Biochemist: The target is a large polyvalent protein associated domain-containing protein from Bacillota, possibly just one domain of it: MTFEQVFKIFEDYMEQDKDLEVVKTKKGYLRIIWYDNLPYCEDGYLCQTPEELFDRLLEDCQSFHENRLTKGCRELTPEDTKKAEELCRPYLEKWKEAKRK

The starting nanobody, numbered sequentially along the chain, is: QVQLVESGGGVVQAGGSLRLSCAASGSIRGIAIMAWYRQAPGNVRRLVAAIRSARNNPNYEDSVRGRFTISRDNAENTVSLQMNSLKPEDTAIYYCNVRLLFGLYDDDYDSWGQGTQVTVSS

Here is the predicted structure of the unmutated complex.
Amino acid sequence: MTFEQVFKIFEDYMEQDKDLEVVKTKKGYLRIIWYDNLPYCEDGYLCQTPEELFDRLLEDCQSFHENRLTKGCRELTPEDTKKAEELCRPYLEKWKEAKRK
Amino acid sequence: QVQLVESGGGVVQAGGSLRLSCAASGSIRGIAIMAWYRQAPGNVRRLVAAIRSARNNPNYEDSVRGRFTISRDNAENTVSLQMNSLKPEDTAIYYCNVRLLFGLYDDDYDSWGQGTQVTVSS
Repeated sequence: MTFEQVFKIFEDYMEQDKDLEVVKTKKGYLRIIWYDNLPYCEDGYLCQTPEELFDRLLEDCQSFHENRLTKGCRELTPEDTKKAEELCRPYLEKWKEAKRK
Repeated sequence: QVQLVESGGGVVQAGGSLRLSCAASGSIRGIAIMAWYRQAPGNVRRLVAAIRSARNNPNYEDSVRGRFTISRDNAENTVSLQMNSLKPEDTAIYYCNVRLLFGLYDDDYDSWGQGTQVTVSS
């Protein structure tokens, strides 16, 4: 698996999530989640392999969908988490298919 | 394999508080969700609270919402459950659980602690 394949898998999600940024560095790809309209972010997460980046982006995608389901204001429920996981299933299936080849 | 060590259970009077803690060790790649479940006598094990490593947007079962707070320390791979305003119906064995990324690994991707007893007397 290559980093380019991971970016291709997640391209739709990455375009939708305005707080997510993935920055190429000499050490790998640094994933950042910005706080909305604030000049700071979560601690960066350095991904040094395509597998690490895939794992990180899959988790971020699920959290992104959870936030959309709650509209950022109501409390998250277990049902919301299950729905977010199902919304992200296509990305997981693309990853599994790509690994088979 | 992830190993889980739970602590903090005990006996408390109604209206009291307890703090549960669970530390994860071993292979930590792919841990996405840390959670607490509980099982009362004669009932199935049910989710109490869960929290992701990203964005820290916890979820809670309805009966504990507003009374319990789940928190996670990613550097220590530790999850805690602060339980306030405890009621007799909160009496149960509380289990720490970790879930790997949804569907990424083998089908048996959950790991469980041994459980810690919480008893709330009226």

Structural biologist: Every structure and binding effect here is a computational prediction, with nothing measured at the bench.

Biochemist: Is N57S, in the nanobody's CDR2, likely to harm binding?

Structural biologist: No, it is likely neutral. N57 hydrogen-bonds to the target's N67, while the shorter serine finds no lasting partner. That bond appears dispensable, and the starting design remains our reference, the design to beat.

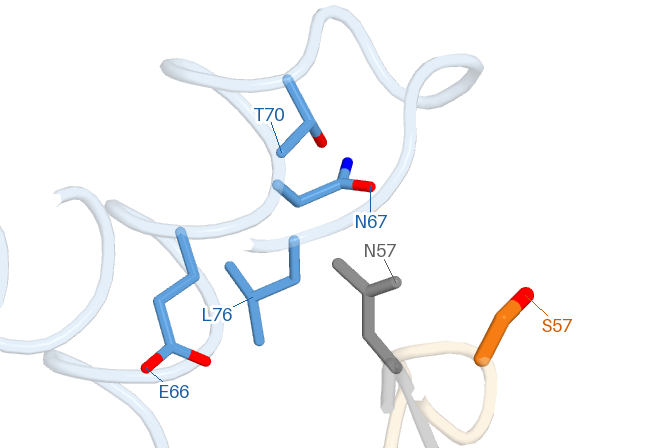
N57S beside target E66, N67, T70 and L76, with the old side chain gray, the new one orange and target residues blue. Dashes in these pictures mark polar contacts in a single prediction; a bond that most other predictions lack is treated as absent in the text.

Biochemist: If R52V were built, also in CDR2, would it beat the reference?

Structural biologist: Probably not; it would fall short. R52 lies along a target helix, against E59, Q62, S63 and E66, hydrogen-bonding to Q62 and forming a salt bridge with E66. Valine has neither the reach nor the charge for that, which may explain the loss, though the candidate has no reliable pose to inspect.

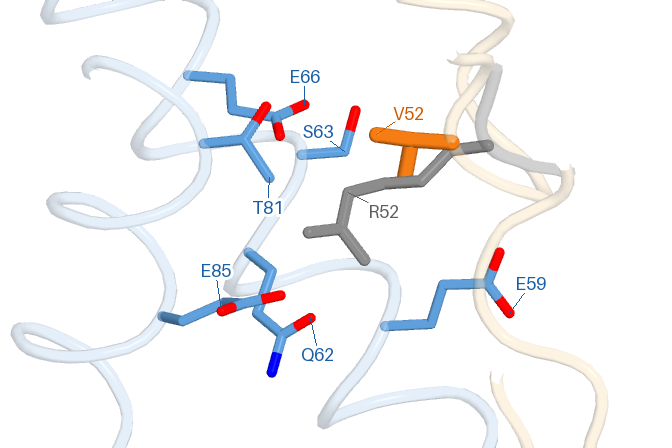
R52V laid onto the earlier design's pose, near target E59, Q62, S63 and E66.

Biochemist: Does A32D, in CDR1, sacrifice binding strength?

Structural biologist: Yes, predicted strength drops. A32 just grazes the target's E59. The model cannot place this candidate with confidence, but aspartate would bring extra bulk and a negative charge close to that glutamate, and either could be costly.

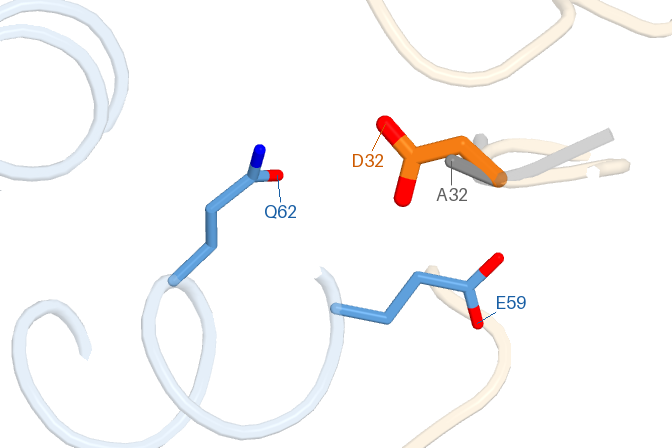
A32D with target E59 and Q62.

Biochemist: And A54S in CDR2: good idea or bad idea for binding?

Structural biologist: Neither, really; modelled binding holds steady. A54 sits lightly among the target's R31, E42, R56, E59, D60 and S63. Serine's hydroxyl adds a hydrogen bond to D60, but elsewhere the nanobody's R99 loses its salt bridge to target E85. The two may offset each other, and we keep alanine.

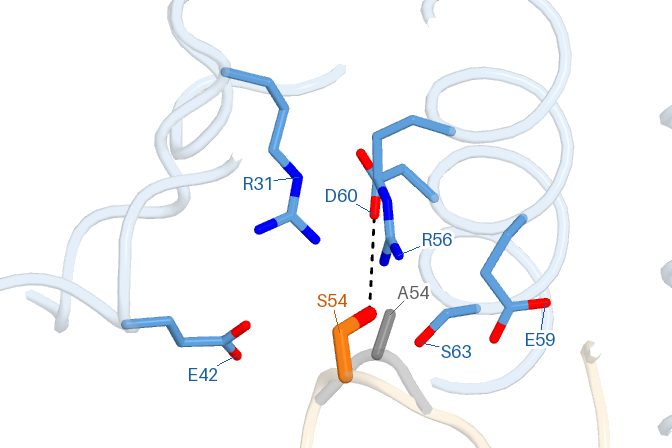
A54S among target R31, E42, R56, E59, D60 and S63.

Biochemist: Can you tell me whether F102L, in CDR3, improves or worsens binding?

Structural biologist: Neither; the prediction looks neutral. F102 rests against the target's E85, R89 and L92. Leucine is also hydrophobic, but this candidate's pose is uncertain, so I cannot say whether it takes over those contacts. The reference is unchanged.

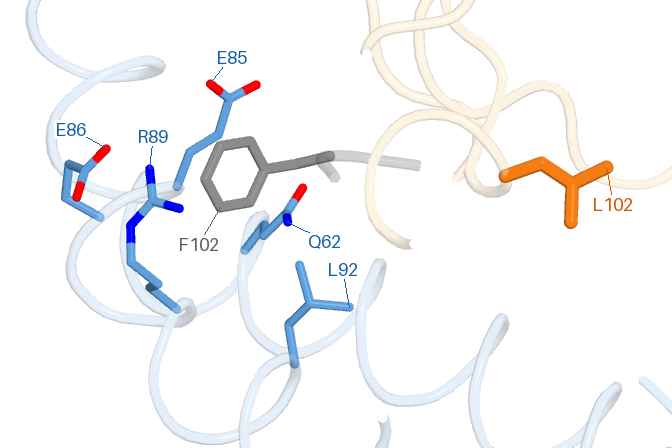
F102L laid onto the earlier design's pose, near target E85, R89 and L92.

Biochemist: Is F102G likely to be harmful?

Structural biologist: No, it is likely beneficial, by a large margin. Glycine gives up the ring's packing and only brushes the target's D55. Elsewhere, the nanobody's R29 gains a backbone hydrogen bond to target Y45, A32 settles against target E59, and R55 hydrogen-bonds to target S63. The nanobody's S53 loses its bonds to E59, and R99 its salt bridge.

That exchange does not obviously explain so large a gain. My inference is that glycine lets CDR3 adopt a shape that phenylalanine and leucine hinder. This candidate becomes the reference.

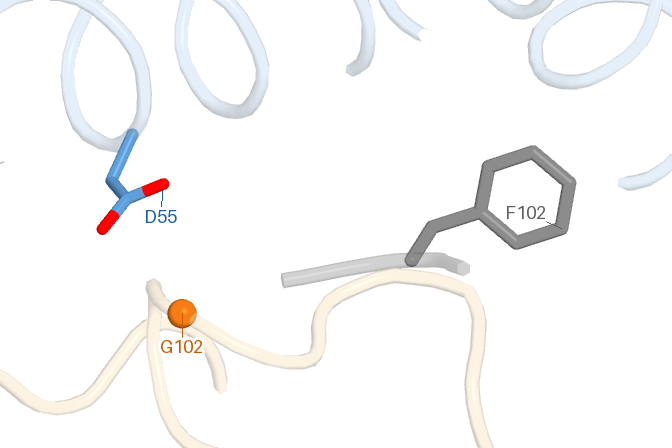
F102G near target D55, with the old binder laid onto the new pose.

Biochemist: Suppose we add Y105D, further along CDR3. Would it beat that reference?

Structural biologist: Most likely, yes. Y105 packs against the target's L58, Q62 and E85 and hydrogen-bonds to Q62. Aspartate instead forms a salt bridge with target R89, which seems to outweigh the lost packing and the like charge of nearby E86. Among other shifts, the nanobody's R52 picks up a hydrogen bond to Q62, and its framework L47 packs against target P78. The reference now carries F102G+Y105D.

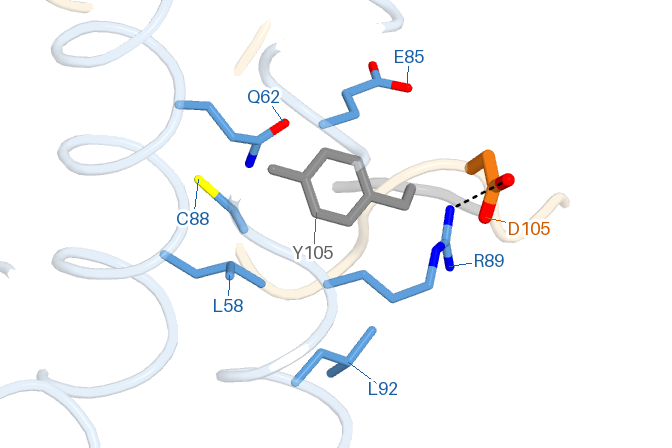
Y105D with target L58, Q62, E85 and R89.

Biochemist: Does N57L+R99K, spanning CDR2 and CDR3, give up any binding strength?

Structural biologist: Yes, it is predicted to bind more weakly. N57 hydrogen-bonds to the target's N67 and touches L76, whereas leucine only packs against E66 and N67. R99 hydrogen-bonds to target Q62 and pairs with E85 in this reference, while lysine, despite keeping the charge, holds no consistent contact. Both swaps remove polar interactions, so I cannot assign the loss to either.

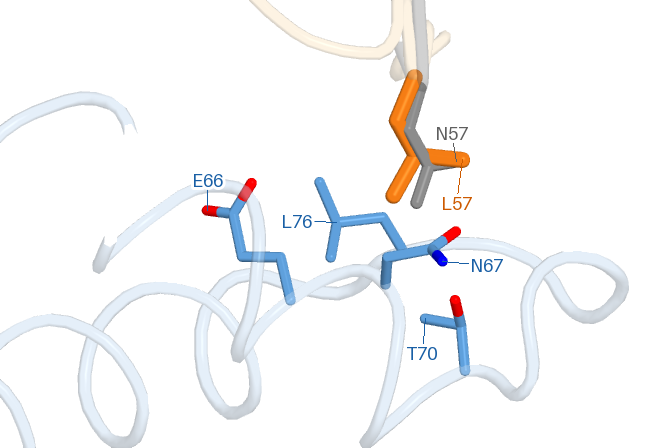
The N57L swap beside target E66, N67, T70 and L76.

Biochemist: R55I in CDR2, then: good idea or bad?

Structural biologist: Bad idea; computed binding drops sharply. R55 forms a salt bridge with the target's D17, packs against I33, S63 and F64, and hydrogen-bonds to S63 and the backbone of D60. It also makes a backbone hydrogen bond with target E42. Arginine suits this site by combining a long, greasy stem with a charged tip. Isoleucine offers only a short hydrophobic group, a plausible cause, although no dependable pose emerges.

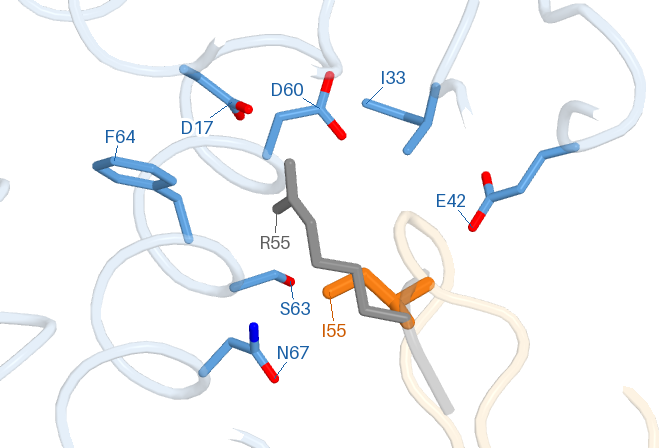
R55I with target D17, I33, E42, D60, S63 and F64.

Biochemist: Does A32V improve binding or worsen it?

Structural biologist: It worsens predicted binding greatly. A32 now packs against the target's E59, and with valine the docking becomes uncertain. Since both an acidic and an uncharged replacement fare poorly, I suspect there is little room for anything bigger than alanine, either at the interface or within the nanobody.

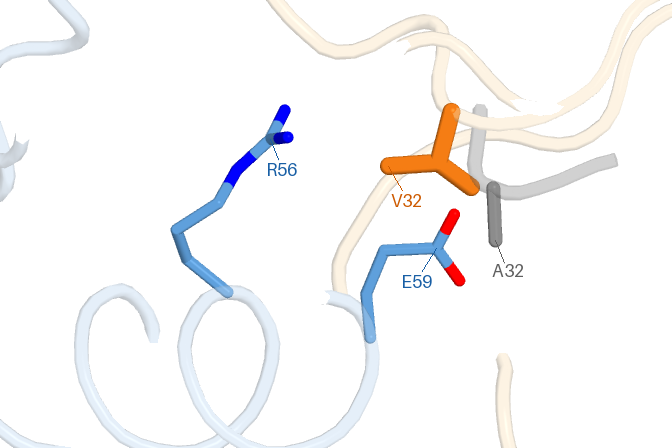
A32V beside target R56 and E59.

Biochemist: Is L104I, in CDR3, likely to hurt?

Structural biologist: No, it is likely neutral. L104 lies on the target's L58, Q62, R89 and L92. Isoleucine keeps L58, R89 and L92, and trades Q62 for E85 and C88, with some reshuffling of hydrogen bonds in CDR2. This partly hydrophobic patch seems to accept either shape. Leucine stays.

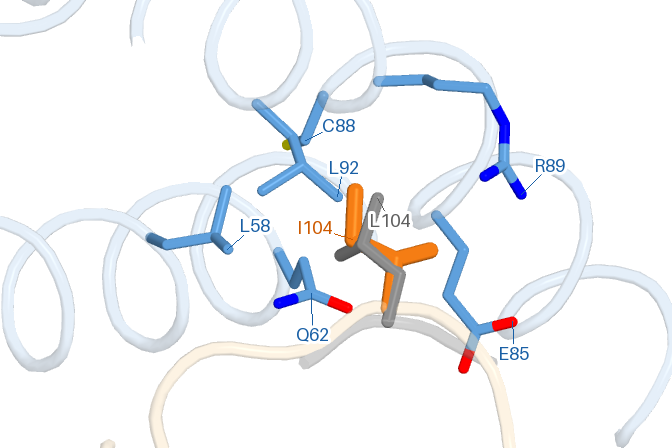
L104I against target L58, Q62, E85, C88, R89 and L92.

Biochemist: Assuming A54T+N57R were built, would it outdo the reference?

Structural biologist: Most likely, yes. Where A54 makes only glancing contact, threonine hydrogen-bonds to the target's R31 and E42. R57 keeps asparagine's bond to target N67, gives up the packing on L76, and reaches T70 and the backbone of R74 with new hydrogen bonds. Both swaps appear to suit their polar surroundings, but neither is tested alone, so the credit goes to the pair. Both join the reference.

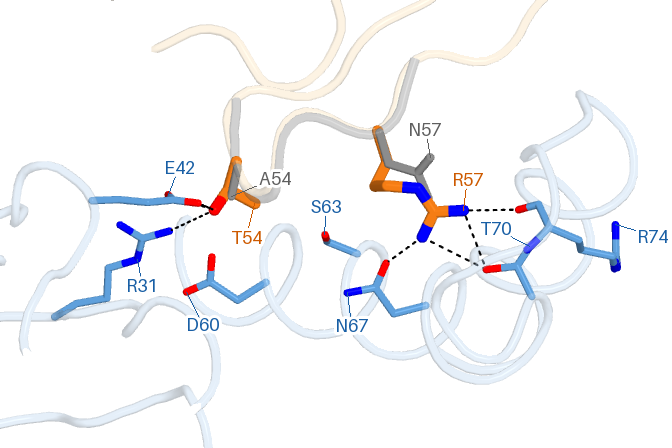
A54T+N57R with target R31, E42, N67, T70 and R74.

Biochemist: Does R55N+R57Q sacrifice strength?

Structural biologist: Yes, a great deal of it, according to the prediction. N55 hydrogen-bonds to the target's E66 and N67, abandoning arginine's whole network around D17, I33 and F64. Q57 keeps the bond to target R74's backbone and packs on E75 and L76, but loses N67 and T70. The nanobody's T54 also lets go of target R31. Losing R55 would fit the R55I result, though this candidate cannot separate the swaps.

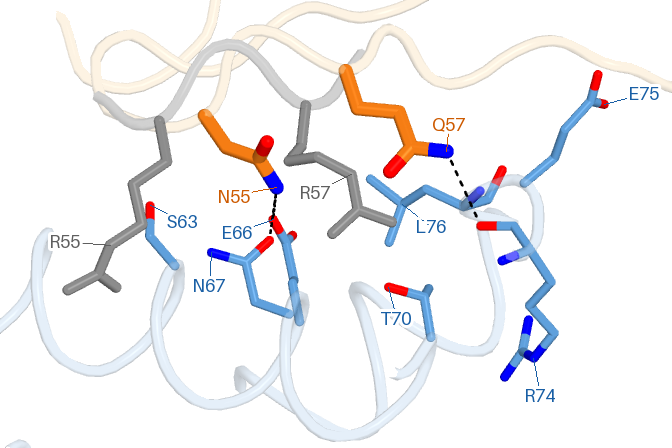
R55N+R57Q near target E66, N67, T70, R74, E75 and L76.

Biochemist: How about T54Y: good or bad for binding?

Structural biologist: Bad; modelled affinity falls steeply. Tyrosine drops threonine's bonds to the target's R31 and E42, hydrogen-bonds to D17, and packs against I33, D60, S63 and F64. That sounds generous, but it is the site the nanobody's R55 uses. R55 now touches target D19, and the nanobody's R52 loses its packing on target E59, Q62 and S63. The ring probably wins its contacts by disturbing its neighbors.

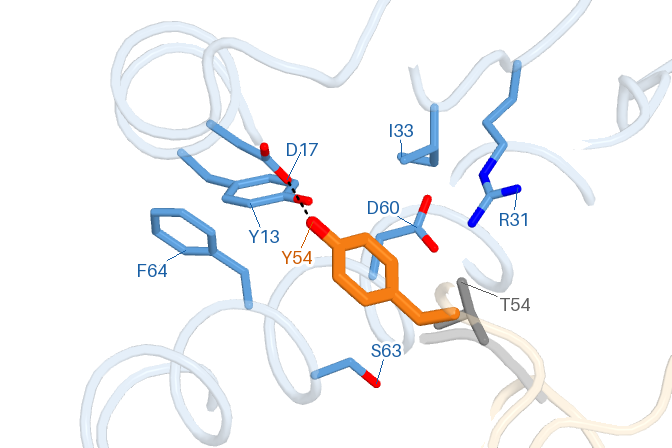
T54Y with target D17, R31, I33, D60, S63 and F64.

Biochemist: Can you tell me which way G103S, in CDR3, moves binding?

Structural biologist: Neither way; it is predicted to be neutral. G103 skims the target's L58 and Q62, and serine skims just L58. The nanobody's D105 is no longer close to the like charge of target E86, but no clear benefit follows. There seems to be room for a small side chain here, and the reference keeps glycine.

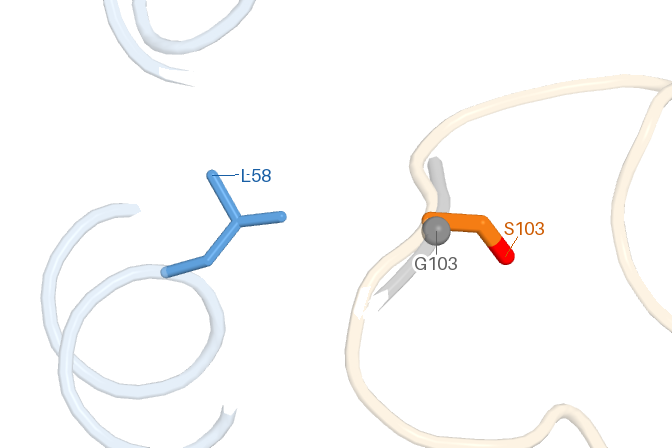
G103S beside target L58.

Biochemist: Is R57L+G102S likely to be harmful?

Structural biologist: Yes, likely very harmful. Leucine merely packs on the target's N67, losing arginine's hydrogen bonds to N67, T70 and R74. G102 lightly touches target F54, D55, L58 and L92, while serine brushes only D55. The nanobody's D105 gains a salt bridge to target K96, but R55 comes off target I33. The missing hydrogen bonds, a less accommodating CDR3 backbone, or both could be responsible.

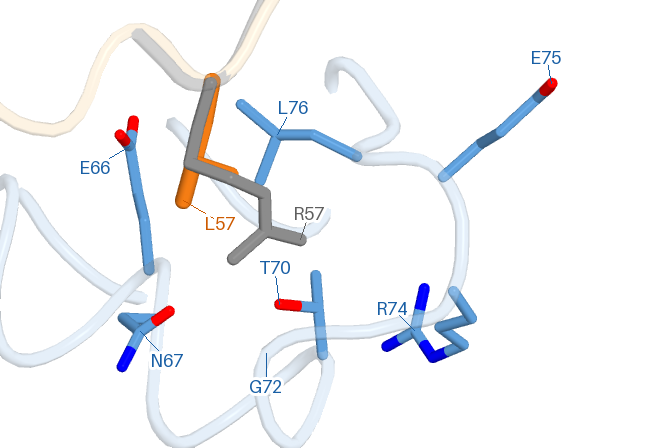
The R57L swap near target N67, T70, R74 and L76.

Biochemist: So which design comes out best overall?

Structural biologist: The one carrying A54T+N57R+F102G+Y105D. It is predicted to bind far better than the starting design, with a confidently modelled interface: QVQLVESGGGVVQAGGSLRLSCAASGSIRGIAIMAWYRQAPGNVRRLVAAIRSTRNRPNYEDSVRGRFTISRDNAENTVSLQMNSLKPEDTAIYYCNVRLLGGLDDDDYDSWGQGTQVTVSS

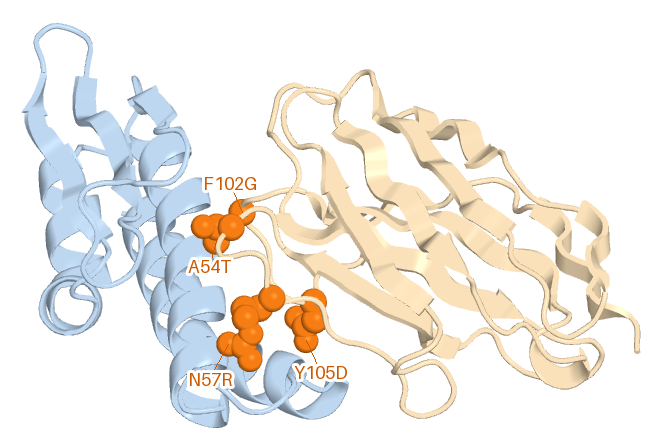
The whole final complex, with the target pale blue, the binder pale orange and the side chains that differ from the start as orange spheres.

Biochemist: What does this target want from a binder?

Structural biologist: The predictions favor long, positively charged side chains in CDR2, facing an acidic surface. R52 lies across the target helix and pairs with E59 and E66, while R55 combines a salt bridge to target D17 with packing on I33 and F64. Between them they favor a small residue at 54. Threonine there, bonding to target R31 and E42, does well together with R57, which reaches target N67, T70 and R74.

In CDR3 they favor glycine at 102, leucine or isoleucine at 104 against target L58 and L92, and aspartate at 105 opposite target R89. R99 pairs with target E85 and looks worth keeping, though it is never swapped alone. Binder R29, L47, S53, N59, R65 and L101 also make contacts, but their preferences are untested.

The models argue against enlarging the binder's A32, replacing R52 or R55 with short side chains, putting a large ring at 54, or keeping bulk at 102. Extra contacts at a single position are no guarantee of better predicted binding; each side chain seems to need to leave room for its neighbors to make theirs.